The target is a head decoration protein from Gammaproteobacteria.

Target sequence: MPVLEEGKNLNDVLLYEGPNAISRSNIALNETELGTVVNSAGNKVKVDGTETPAGIVVGKDMVVDYHCIVSKKNLVWPATMSQQNIDTTLSKLSTMGIKAR

Starting minibinder sequence: MSERERLALPLMIAEFREAYQEFQQFPGDDDESEKIKQMAQEIMAMYQDVLNTDDEEEKAQKAFNLLDLLMDFMEKVEEYLKKQ

A model of the two together, with the target as the first chain:
């Protein structure tokens, strides 16, 4: 198997979600990797930190976008995104009730 | 309050009540237990405050804050229960 395989499970990304899938929404996604922070078009958020995220990928055409706790280290960002712009986007996620730990 | 909040809050409160009931089966004689008890009391008071708030914008803000505290409680109580 490739050394670069993710080996990531949903429980590595989603640390807490409310009962009855209340933290999840279905949106059309172009991203498949668990933990990817996406915009409303289903693509990775832009590197400049200006976009409001639509959620975090947790399955096929499925994100968390409402009160949940996620693993900060297991989130997936555009490769060139600065830490400052990541932190700005994490703050926007916090206003949705999404806590990154 | 949004429709999502109106559905989410009772479900989270029900989960809170179950977790707190399980927590109460242990002696609760340390600082961590006291913090969990204080959080539970705050949650119950905030829930009554949400229910008694008529202004929809104010109610929504209180509901958001309560949902946030409920997540913190669940994280903390689950961690505590794993140690028992």
């Amino acid at each position: 198997m490739p050394v670069l395989e993710e080996g990531k499970n949903l429980n590595d990304v989603l640390l807490y979600e409310g009962p009855n899938a209340i933290s999840r929404s279905n949106i059309a996604l172009n991203e498949t990797e668990l933990g990817t922070v996406v915009n409303s078009a289903g693509n990775k958020v832009k590197v400049d930190g200006t976009e409001t995220p639509a959620g975090i990928v947790v399955g096929k055409d499925m994100v968390v976008d409402y009160h949940c706790i996620v693993s900060k280290k297991n989130l997936v960002w555009p490769a060139t995104m600065s830490q400052q712009n990541i932190d700005t986007t994490l703050s926007k996620l916090s206003t949705m009730g999404i806590k990154a730990r | 309050m949004s429709e999502r909040e109106r559905l989410a809050l009772p479900l989270m409160i029900a989960e809170f009540r179950e977790a707190y009931q399980e927590f109460q089966q242990f002696p609760g004689d340390d600082d961590e237990s006291e913090k969990i008890k204080q959080m539970a009391q705050e949650i119950m008071a905030m829930y009554q405050d949400v229910l008694n708030t008529d202004d929809e914008e104010e109610k929504a803000q209180k509901a958001f804050n309560l949902l946030d505290l409920l997540m913190d409680f669940m994280e903390k109580v689950e961690e505590y229960l794993k140690k028992q």

All structures and binding outcomes here are predictions drawn from computed models of the interface, and none was measured.

The first candidate changed the binder's Ala8 to Ile and Leu67 to Thr. Ala8, in helix 1, had rested on the target's Ile22, and Leu67, in helix 3, on its His67. The pair was predicted to be tolerated, with no clear gain, so the starting design remained the parent sequence. Ile8 additionally reached the target's Tyr66, and Thr67 still met His67. Small gains and losses along helix 1 may have cancelled out.

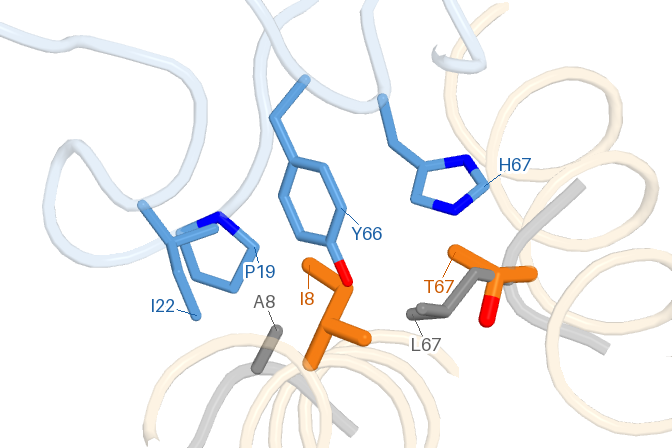
Ala8 to Ile and Leu67 to Thr beside the target's Ile22, Tyr66 and His67, with old side chains gray, new ones orange and target residues blue. Here and below, any dashes link polar atoms that lie close in one sampled model; the text goes by what most predictions agree on, which may be fewer bonds.

Next came Arg4 to Gln, Phe64 to Trp and Asp68 to Glu. Arg4, in helix 1, had hydrogen-bonded to the target backbone at Ile22 and Arg24, formed a salt bridge with Asp65 and leaned on Tyr66. In helix 3, Phe64 had covered the target's His67, Thr95, Met96 and Gly97, and Asp68 had paired with its Lys99. Predicted affinity was much lower. Gln4 kept only Tyr66 and Trp64 lost His67, while Glu68 preserved the salt bridge. Losing arginine's polar network was probably the largest cost.

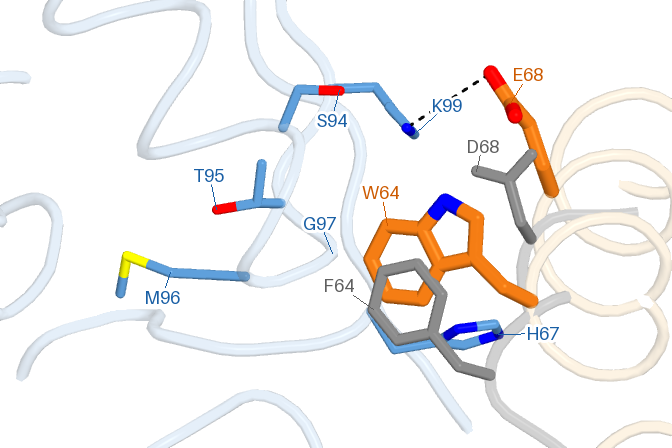
Phe64 to Trp and Asp68 to Glu, with the target's His67, Thr95, Met96 and Lys99.

Another candidate combined Glu15 to Gln, Asp72 to Ser and Glu75 to Ser. Glu15, in helix 1, had hydrogen-bonded to the target's Tyr16. In helix 3, Asp72 had formed salt bridges with the target's Lys99 and Arg101, while Glu75 had paired with Arg101 and lain against Ile69. These swaps were expected to hurt. Gln15 retained its hydrogen bond, but Ser72 had no stable partner and Ser75 only grazed the target. The short, neutral serines likely served this positively charged strand poorly.

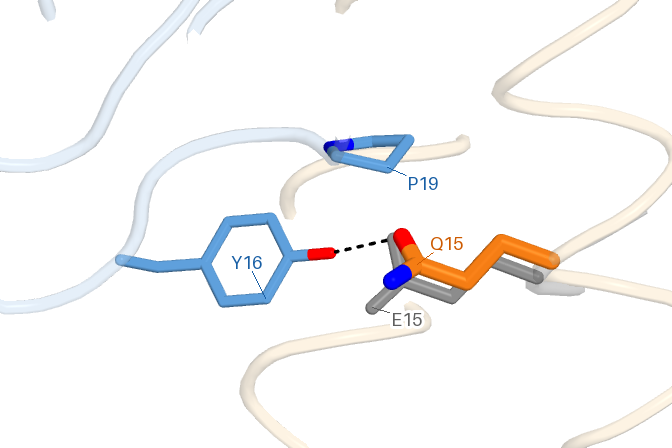
Glu15 to Gln beside the target's Tyr16 and Pro19.

Leu67 to Ala, Asp72 to Asn and Glu75 to Asp followed, altering the binder's contacts with the target's His67, its Lys99 and Arg101, and its Ile69 and Arg101, respectively. The combination was predicted to be severely damaging. No reliable bound arrangement emerged, leaving the new contacts unknown. Removing the charge at 72 while shortening two other side chains may have left helix 3 with too little grip.

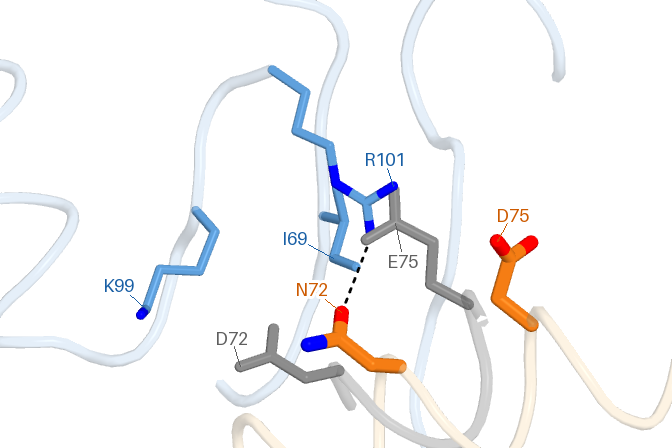
Asp72 to Asn and Glu75 to Asp near the target's Ile69, Lys99 and Arg101.

In helix 1, Leu11 to Asn was paired with Met12 to His. Leu11 had touched the target's Asn20, and Met12 had spread across its Tyr16, Pro19 and Ile22. Predicted affinity fell sharply. Each new residue reached only Pro19. That target loop presents a ring-rich, largely nonpolar surface, which flexible hydrophobic side chains probably covered better than polar ones.

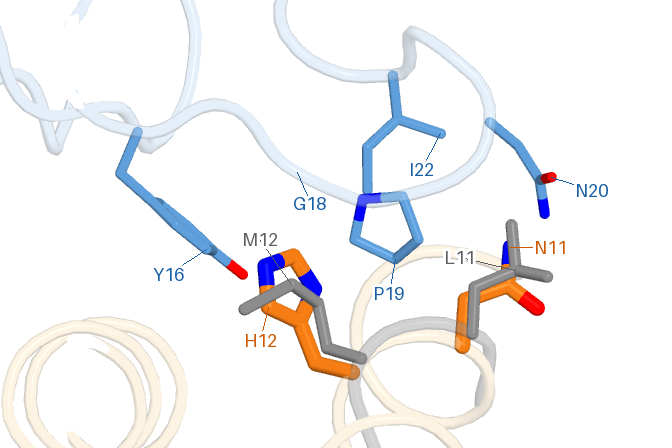
Leu11 to Asn and Met12 to His against the target's Tyr16, Pro19, Asn20 and Ile22.

The next swaps were Gln38 to Glu and Phe64 to His. Gln38, in helix 2, had no lasting contact with the target, whereas Phe64 had lain over its His67 and Thr95 through Gly97. This candidate had lower predicted affinity. Glu38 stayed out of the interface, and His64 merely brushed His67 and Thr95. The smaller, more polar ring seemed to fill the site less well in this setting.

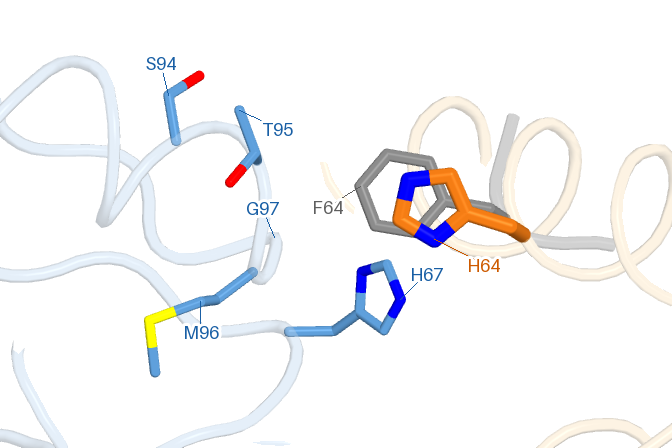
Phe64 to His, with the target's His67 and Ser94 through Gly97.

Arg4 to Lys was then tried with Ala8 to Ile. Arg4 had tied together the target's Asp65, Tyr66 and the backbone of Ile22 and Arg24, while Ala8 had touched Ile22. Together the swaps were expected to hurt badly. Ile8 made the same contacts as in the tolerated first candidate, but Lys4 retained only Tyr66. Positive charge alone was apparently insufficient, since lysine lacks the broad guanidinium group that lets arginine bond to several partners at once.

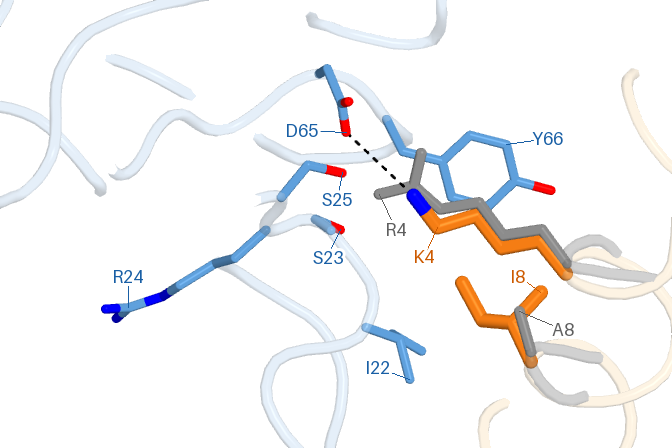
Arg4 to Lys and Ala8 to Ile beside the target's Ile22, Arg24, Asp65 and Tyr66.

A further candidate carried Arg4 to Glu, Leu11 to Gln and Asp68 to Asn. The original residues had engaged the target's Asp65 and nearby backbone, its Asn20, and its Lys99, respectively. Predicted affinity was far lower, and the binder could not be placed with confidence. Glu4 would have faced a like charge in Asp65, a plausible cause, although the other swaps may have contributed.

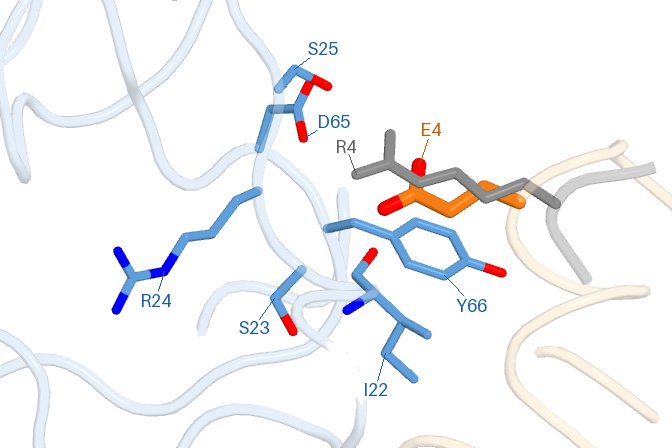
Arg4 to Glu, overlaid on the parent's pose, near the target's Ile22, Arg24, Asp65 and Tyr66.

Glu15 to Asn, Leu67 to Ile and Glu75 to Ala came next. Glu15 had bonded to the target's Tyr16, Leu67 had touched its His67, and Glu75 had met its Ile69 and Arg101. The set was predicted to be very damaging. Ile67 held its contact, but Asn15 lost the hydrogen bond and Ala75 scarcely reached Ile69. The binder's Met12 also slipped off Tyr16 and Ile22. The side chains at 15 and 75 were probably too short.

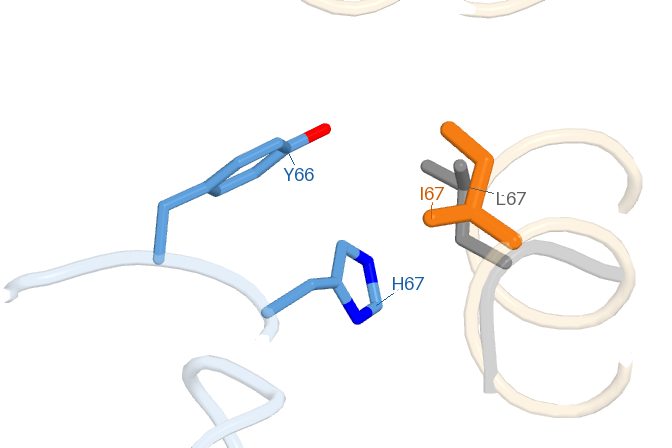
Leu67 to Ile next to the target's Tyr66 and His67.

Arg4 to Lys returned alongside Glu75 to Phe, replacing the binder residues that had paired with the target's Asp65 and Arg101. The model predicted much lower affinity. Lys4 touched only Ile22. Phe75 lay against the target's Leu15, Ile69 and Arg101, but the binder's Phe64 lost Thr95 and Gly97. Since lysine again failed to reproduce arginine's bonds, this result said little about Phe75 itself.

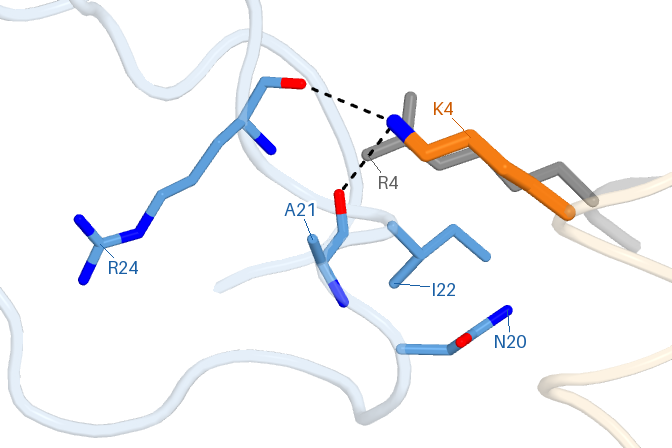
Arg4 to Lys, with the parent overlaid on the new pose, near the target's Asn20, Ile22 and Arg24.

The following candidate made the swaps Glu5 to Gln and Phe64 to Tyr. Glu5, in helix 1, had only skimmed the target's Tyr66, while Phe64 had covered its His67 and Thr95 through Gly97. Predicted affinity was essentially unchanged, and the parent sequence was kept. Gln5 remained marginal. Tyr64 held His67 and Thr95 and hydrogen-bonded to the target backbone at Ser94, perhaps making up for lost packing on Met96 and Gly97.

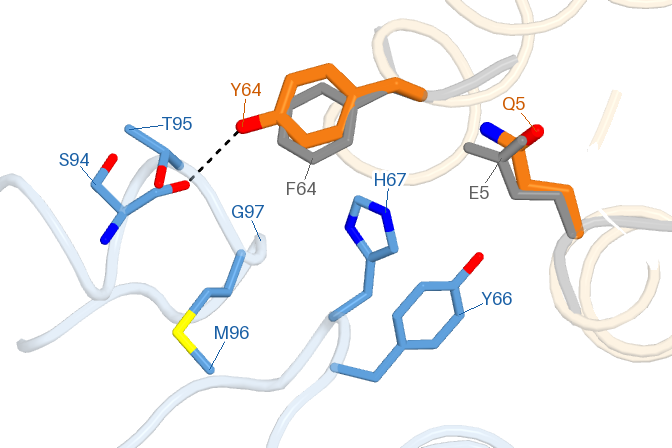
Phe64 to Tyr and Glu5 to Gln, with the target's Tyr66, His67, Ser94 and Thr95.

Phe64 to His, Met71 to Ala and Met74 to Gln were combined in helix 3. Phe64 had occupied the site between the target's His67 and Gly97. Met71 had touched the target's Tyr16, His67, Cys68, Ile69 and Lys99, and Met74 its Tyr16. The swaps were predicted to be advantageous, and this candidate became the parent sequence.

His64 kept His67 and bonded to the Thr95 backbone, while Ala71 and Gln74 both touched Tyr16. The binder's Asp68 traded its salt bridge for hydrogen bonds to the target's His67 and the backbone at Lys99, and Arg4 gained one to Ser25. His64 had appeared in an unfavorable candidate earlier, so the gain more likely came from 71 or 74. Removing methionine's bulk may have let the helix settle more comfortably.

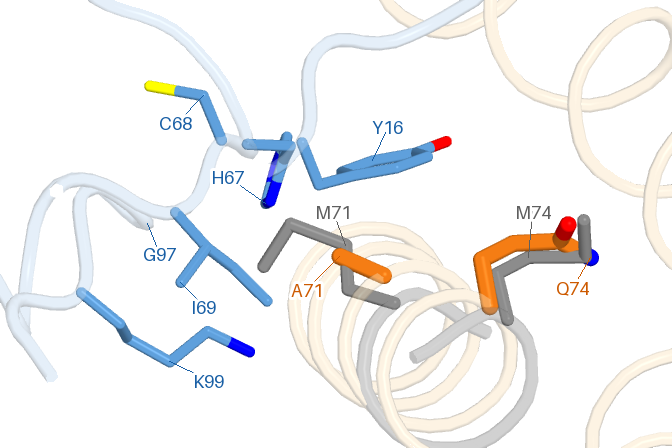
Met71 to Ala and Met74 to Gln facing the target's Tyr16, His67, Ile69 and Lys99.

On that parent sequence, Ala8 to Arg, Glu15 to Lys and Glu75 to Asp were tested. Ala8 had touched the target's Ile22 and Tyr66, Glu15 its Tyr16 and Pro19, and Glu75 its Ile69 and Arg101. Predicted affinity dropped steeply, and no dependable complex was modelled. A bulky charge at 8, a reversed charge at 15 or a shorter reach at 75 could each have been responsible.

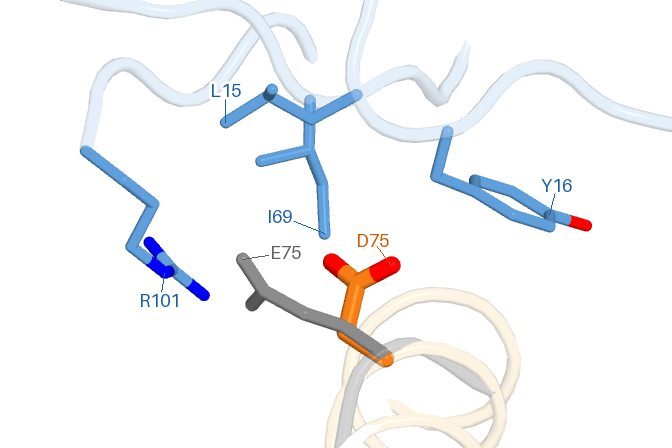
Glu75 to Asp, overlaid on the parent's pose, beside the target's Leu15, Ile69 and Arg101.

Another candidate brought together Arg4 to Leu, Met12 to Tyr and Gln74 to Phe. Arg4 had held its polar network around the target's Ser25 and Asp65, while Met12 and Gln74 had both contacted the target's Tyr16, with Met12 also on Pro19 and Ile22. This was expected to hurt greatly. The binder's placement was uncertain. Leucine could supply none of arginine's side-chain bonds, and the added rings may have crowded Tyr16.

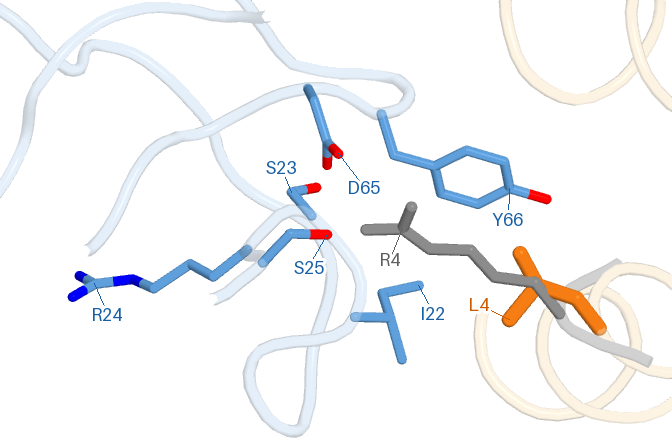
Arg4 to Leu, overlaid on the parent's pose, near the target's Arg24, Ser25, Asp65 and Tyr66.

Arg4 to Gln was next paired with Met12 to Leu. Arg4 had bridged the target's Asp65 and the stretch from Ile22 to Ser25, and Met12 had lain on its Tyr16, Pro19 and Ile22. Much lower affinity was predicted, again without a trustworthy bound structure. Leucine preserved the hydrophobic character at 12, so the shorter, uncharged Gln4 was the likelier cause.

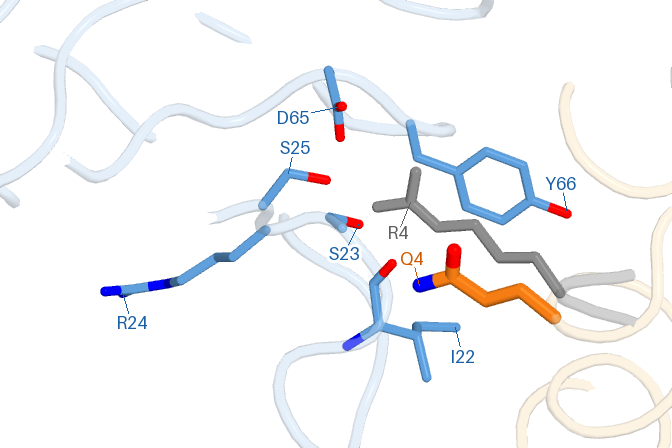
Arg4 to Gln, overlaid on the parent's pose, with the target's Ile22, Ser25, Asp65 and Tyr66.

His64 to Phe and Asp68 to Ser followed. His64 had touched the target's His67 and bonded to its Thr95 backbone, while Asp68 had hydrogen-bonded with His67 and Lys99. Predicted affinity was higher, making this the new parent sequence. Phe64 regained Thr95, Met96 and Gly97 as packing partners, and Ser68 hydrogen-bonded to Lys99, partly through the backbone. Fuller aromatic coverage and a compact polar neighbor plausibly suited the site, though their contributions could not be separated.

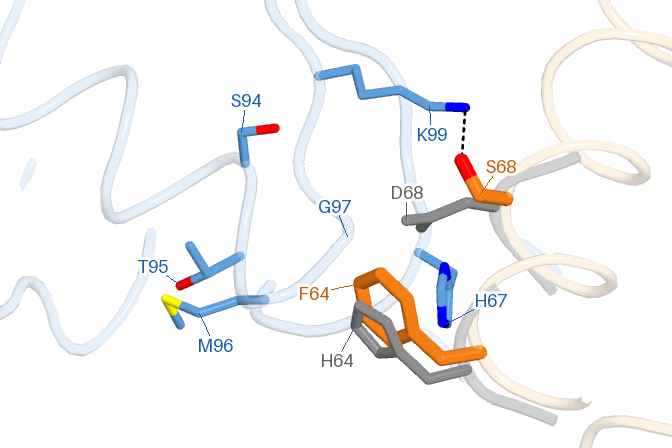
His64 to Phe and Asp68 to Ser, with the target's His67, Thr95, Met96, Gly97 and Lys99.

The next candidate changed Arg4 to Glu and Ser68 to Tyr. Arg4 had been paired with the target's Asp65 and bonded around its Ser25, and Ser68 had bonded to its Lys99. The swaps were predicted to be highly damaging. The binder adopted a different pose, with Glu4 disengaged and Tyr68 lying on the target's Ile69, Lys99 and Arg101. Charge repulsion at 4 and extra bulk at 68 may both have displaced it.

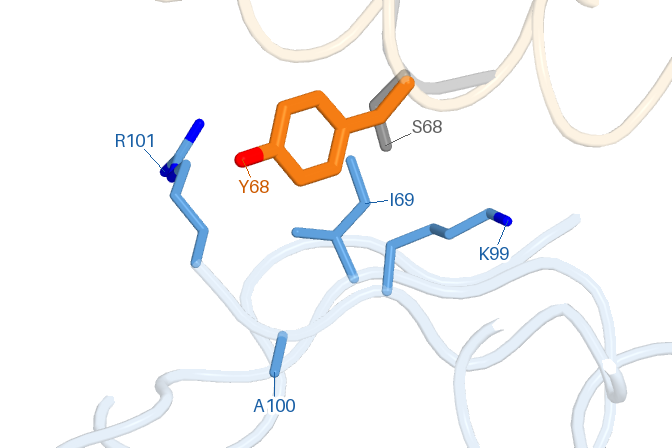
Ser68 to Tyr, with the parent overlaid on the new pose, beside the target's Ile69, Lys99 and Arg101.

Glu5 to Ala was tried with Glu75 to Leu. Glu5 had made only glancing contact with the target's Tyr66, while Glu75 had rested on its Ile69 and formed a salt bridge with Arg101. The pair was expected to help and was carried forward as the parent sequence. Ala5 made a backbone hydrogen bond with Tyr66. Leu75 gave up the salt bridge but packed against the target's Leu15 and Ile69, and the binder's Asp72 still held Arg101. Position 75 seemed to need nonpolar reach more than charge, although Ala5 may have shared the credit.

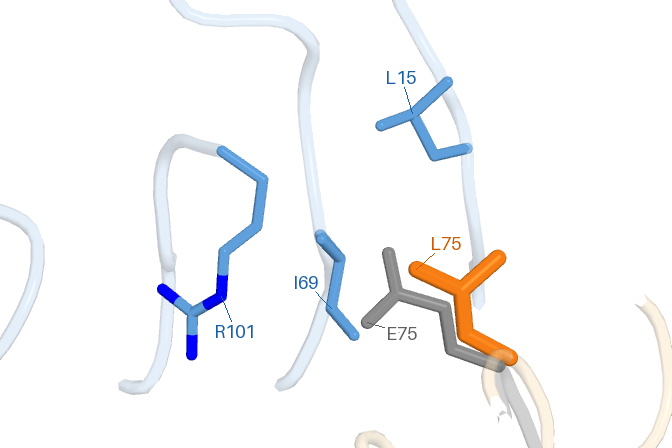
Glu75 to Leu among the target's Leu15, Ile69 and Arg101.

Glu15 to Phe, Asp72 to Thr and Gln74 to Glu were then combined. Glu15 had bonded to the target's Tyr16 and touched Pro19, Asp72 had paired with its Lys99 and Arg101, and Gln74 had rested on Tyr16. Predicted affinity was far lower, and the model found no convincing placement. The swaps removed a hydrogen-bonding group and the remaining acid facing Lys99 and Arg101, either of which might explain the loss.

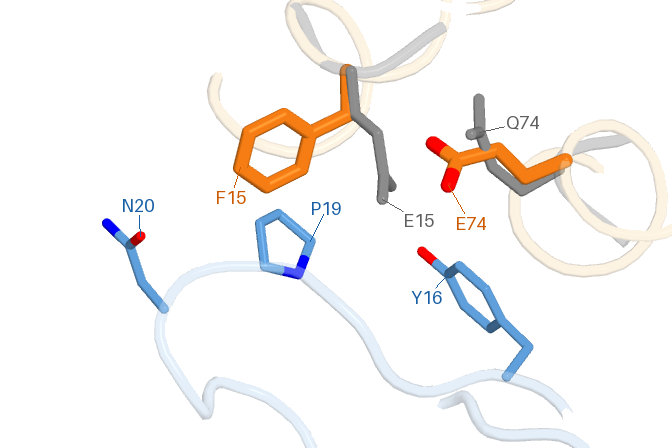
Glu15 to Phe and Gln74 to Glu, overlaid on the parent's pose, near the target's Tyr16, Pro19 and Asn20.

The best design overall differed from the start by Glu5 to Ala, Asp68 to Ser, Met71 to Ala, Met74 to Gln and Glu75 to Leu, with Phe64 restored. Its predicted affinity was much higher than the starting design's, and its interface was modelled with confidence.

Final binder sequence: MSERARLALPLMIAEFREAYQEFQQFPGDDDESEKIKQMAQEIMAMYQDVLNTDDEEEKAQKAFNLLSLLADFQLKVEEYLKKQ

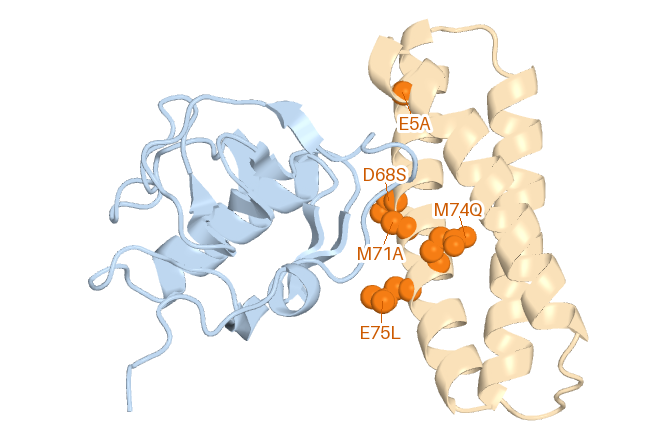
The whole final complex, with the target pale blue, the binder pale orange and side chains that differ from the start as orange spheres.

In helix 1 of the binder, the predictions favored arginine at 4, bonded to the target's Asp65, Ser25 and neighboring backbone. Every candidate that replaced it fared much worse, even with lysine. They also favored hydrophobic residues at 11 and 12 along the target's Tyr16 to Ile22 loop, and glutamate at 15, long enough to bond to Tyr16. Alanine served at 5 and 8, with isoleucine tolerated at 8.

In helix 3, the predictions favored phenylalanine at 64 over the target's His67 and Thr95 through Gly97, with tyrosine tolerated, and leucine or threonine at 67. Small residues at 68 and 71, such as serine and alanine, went well with glutamine at 74 against the target's Tyr16. Aspartate at 72 matched the target's Lys99 and Arg101, and leucine at 75 suited its Leu15 and Ile69. Because swaps always came in groups, these preferences remained inferences. The predictions argued most against replacing Arg4, neutralizing Asp72, making 11 and 12 polar, or shortening the side chains at 15 and 75.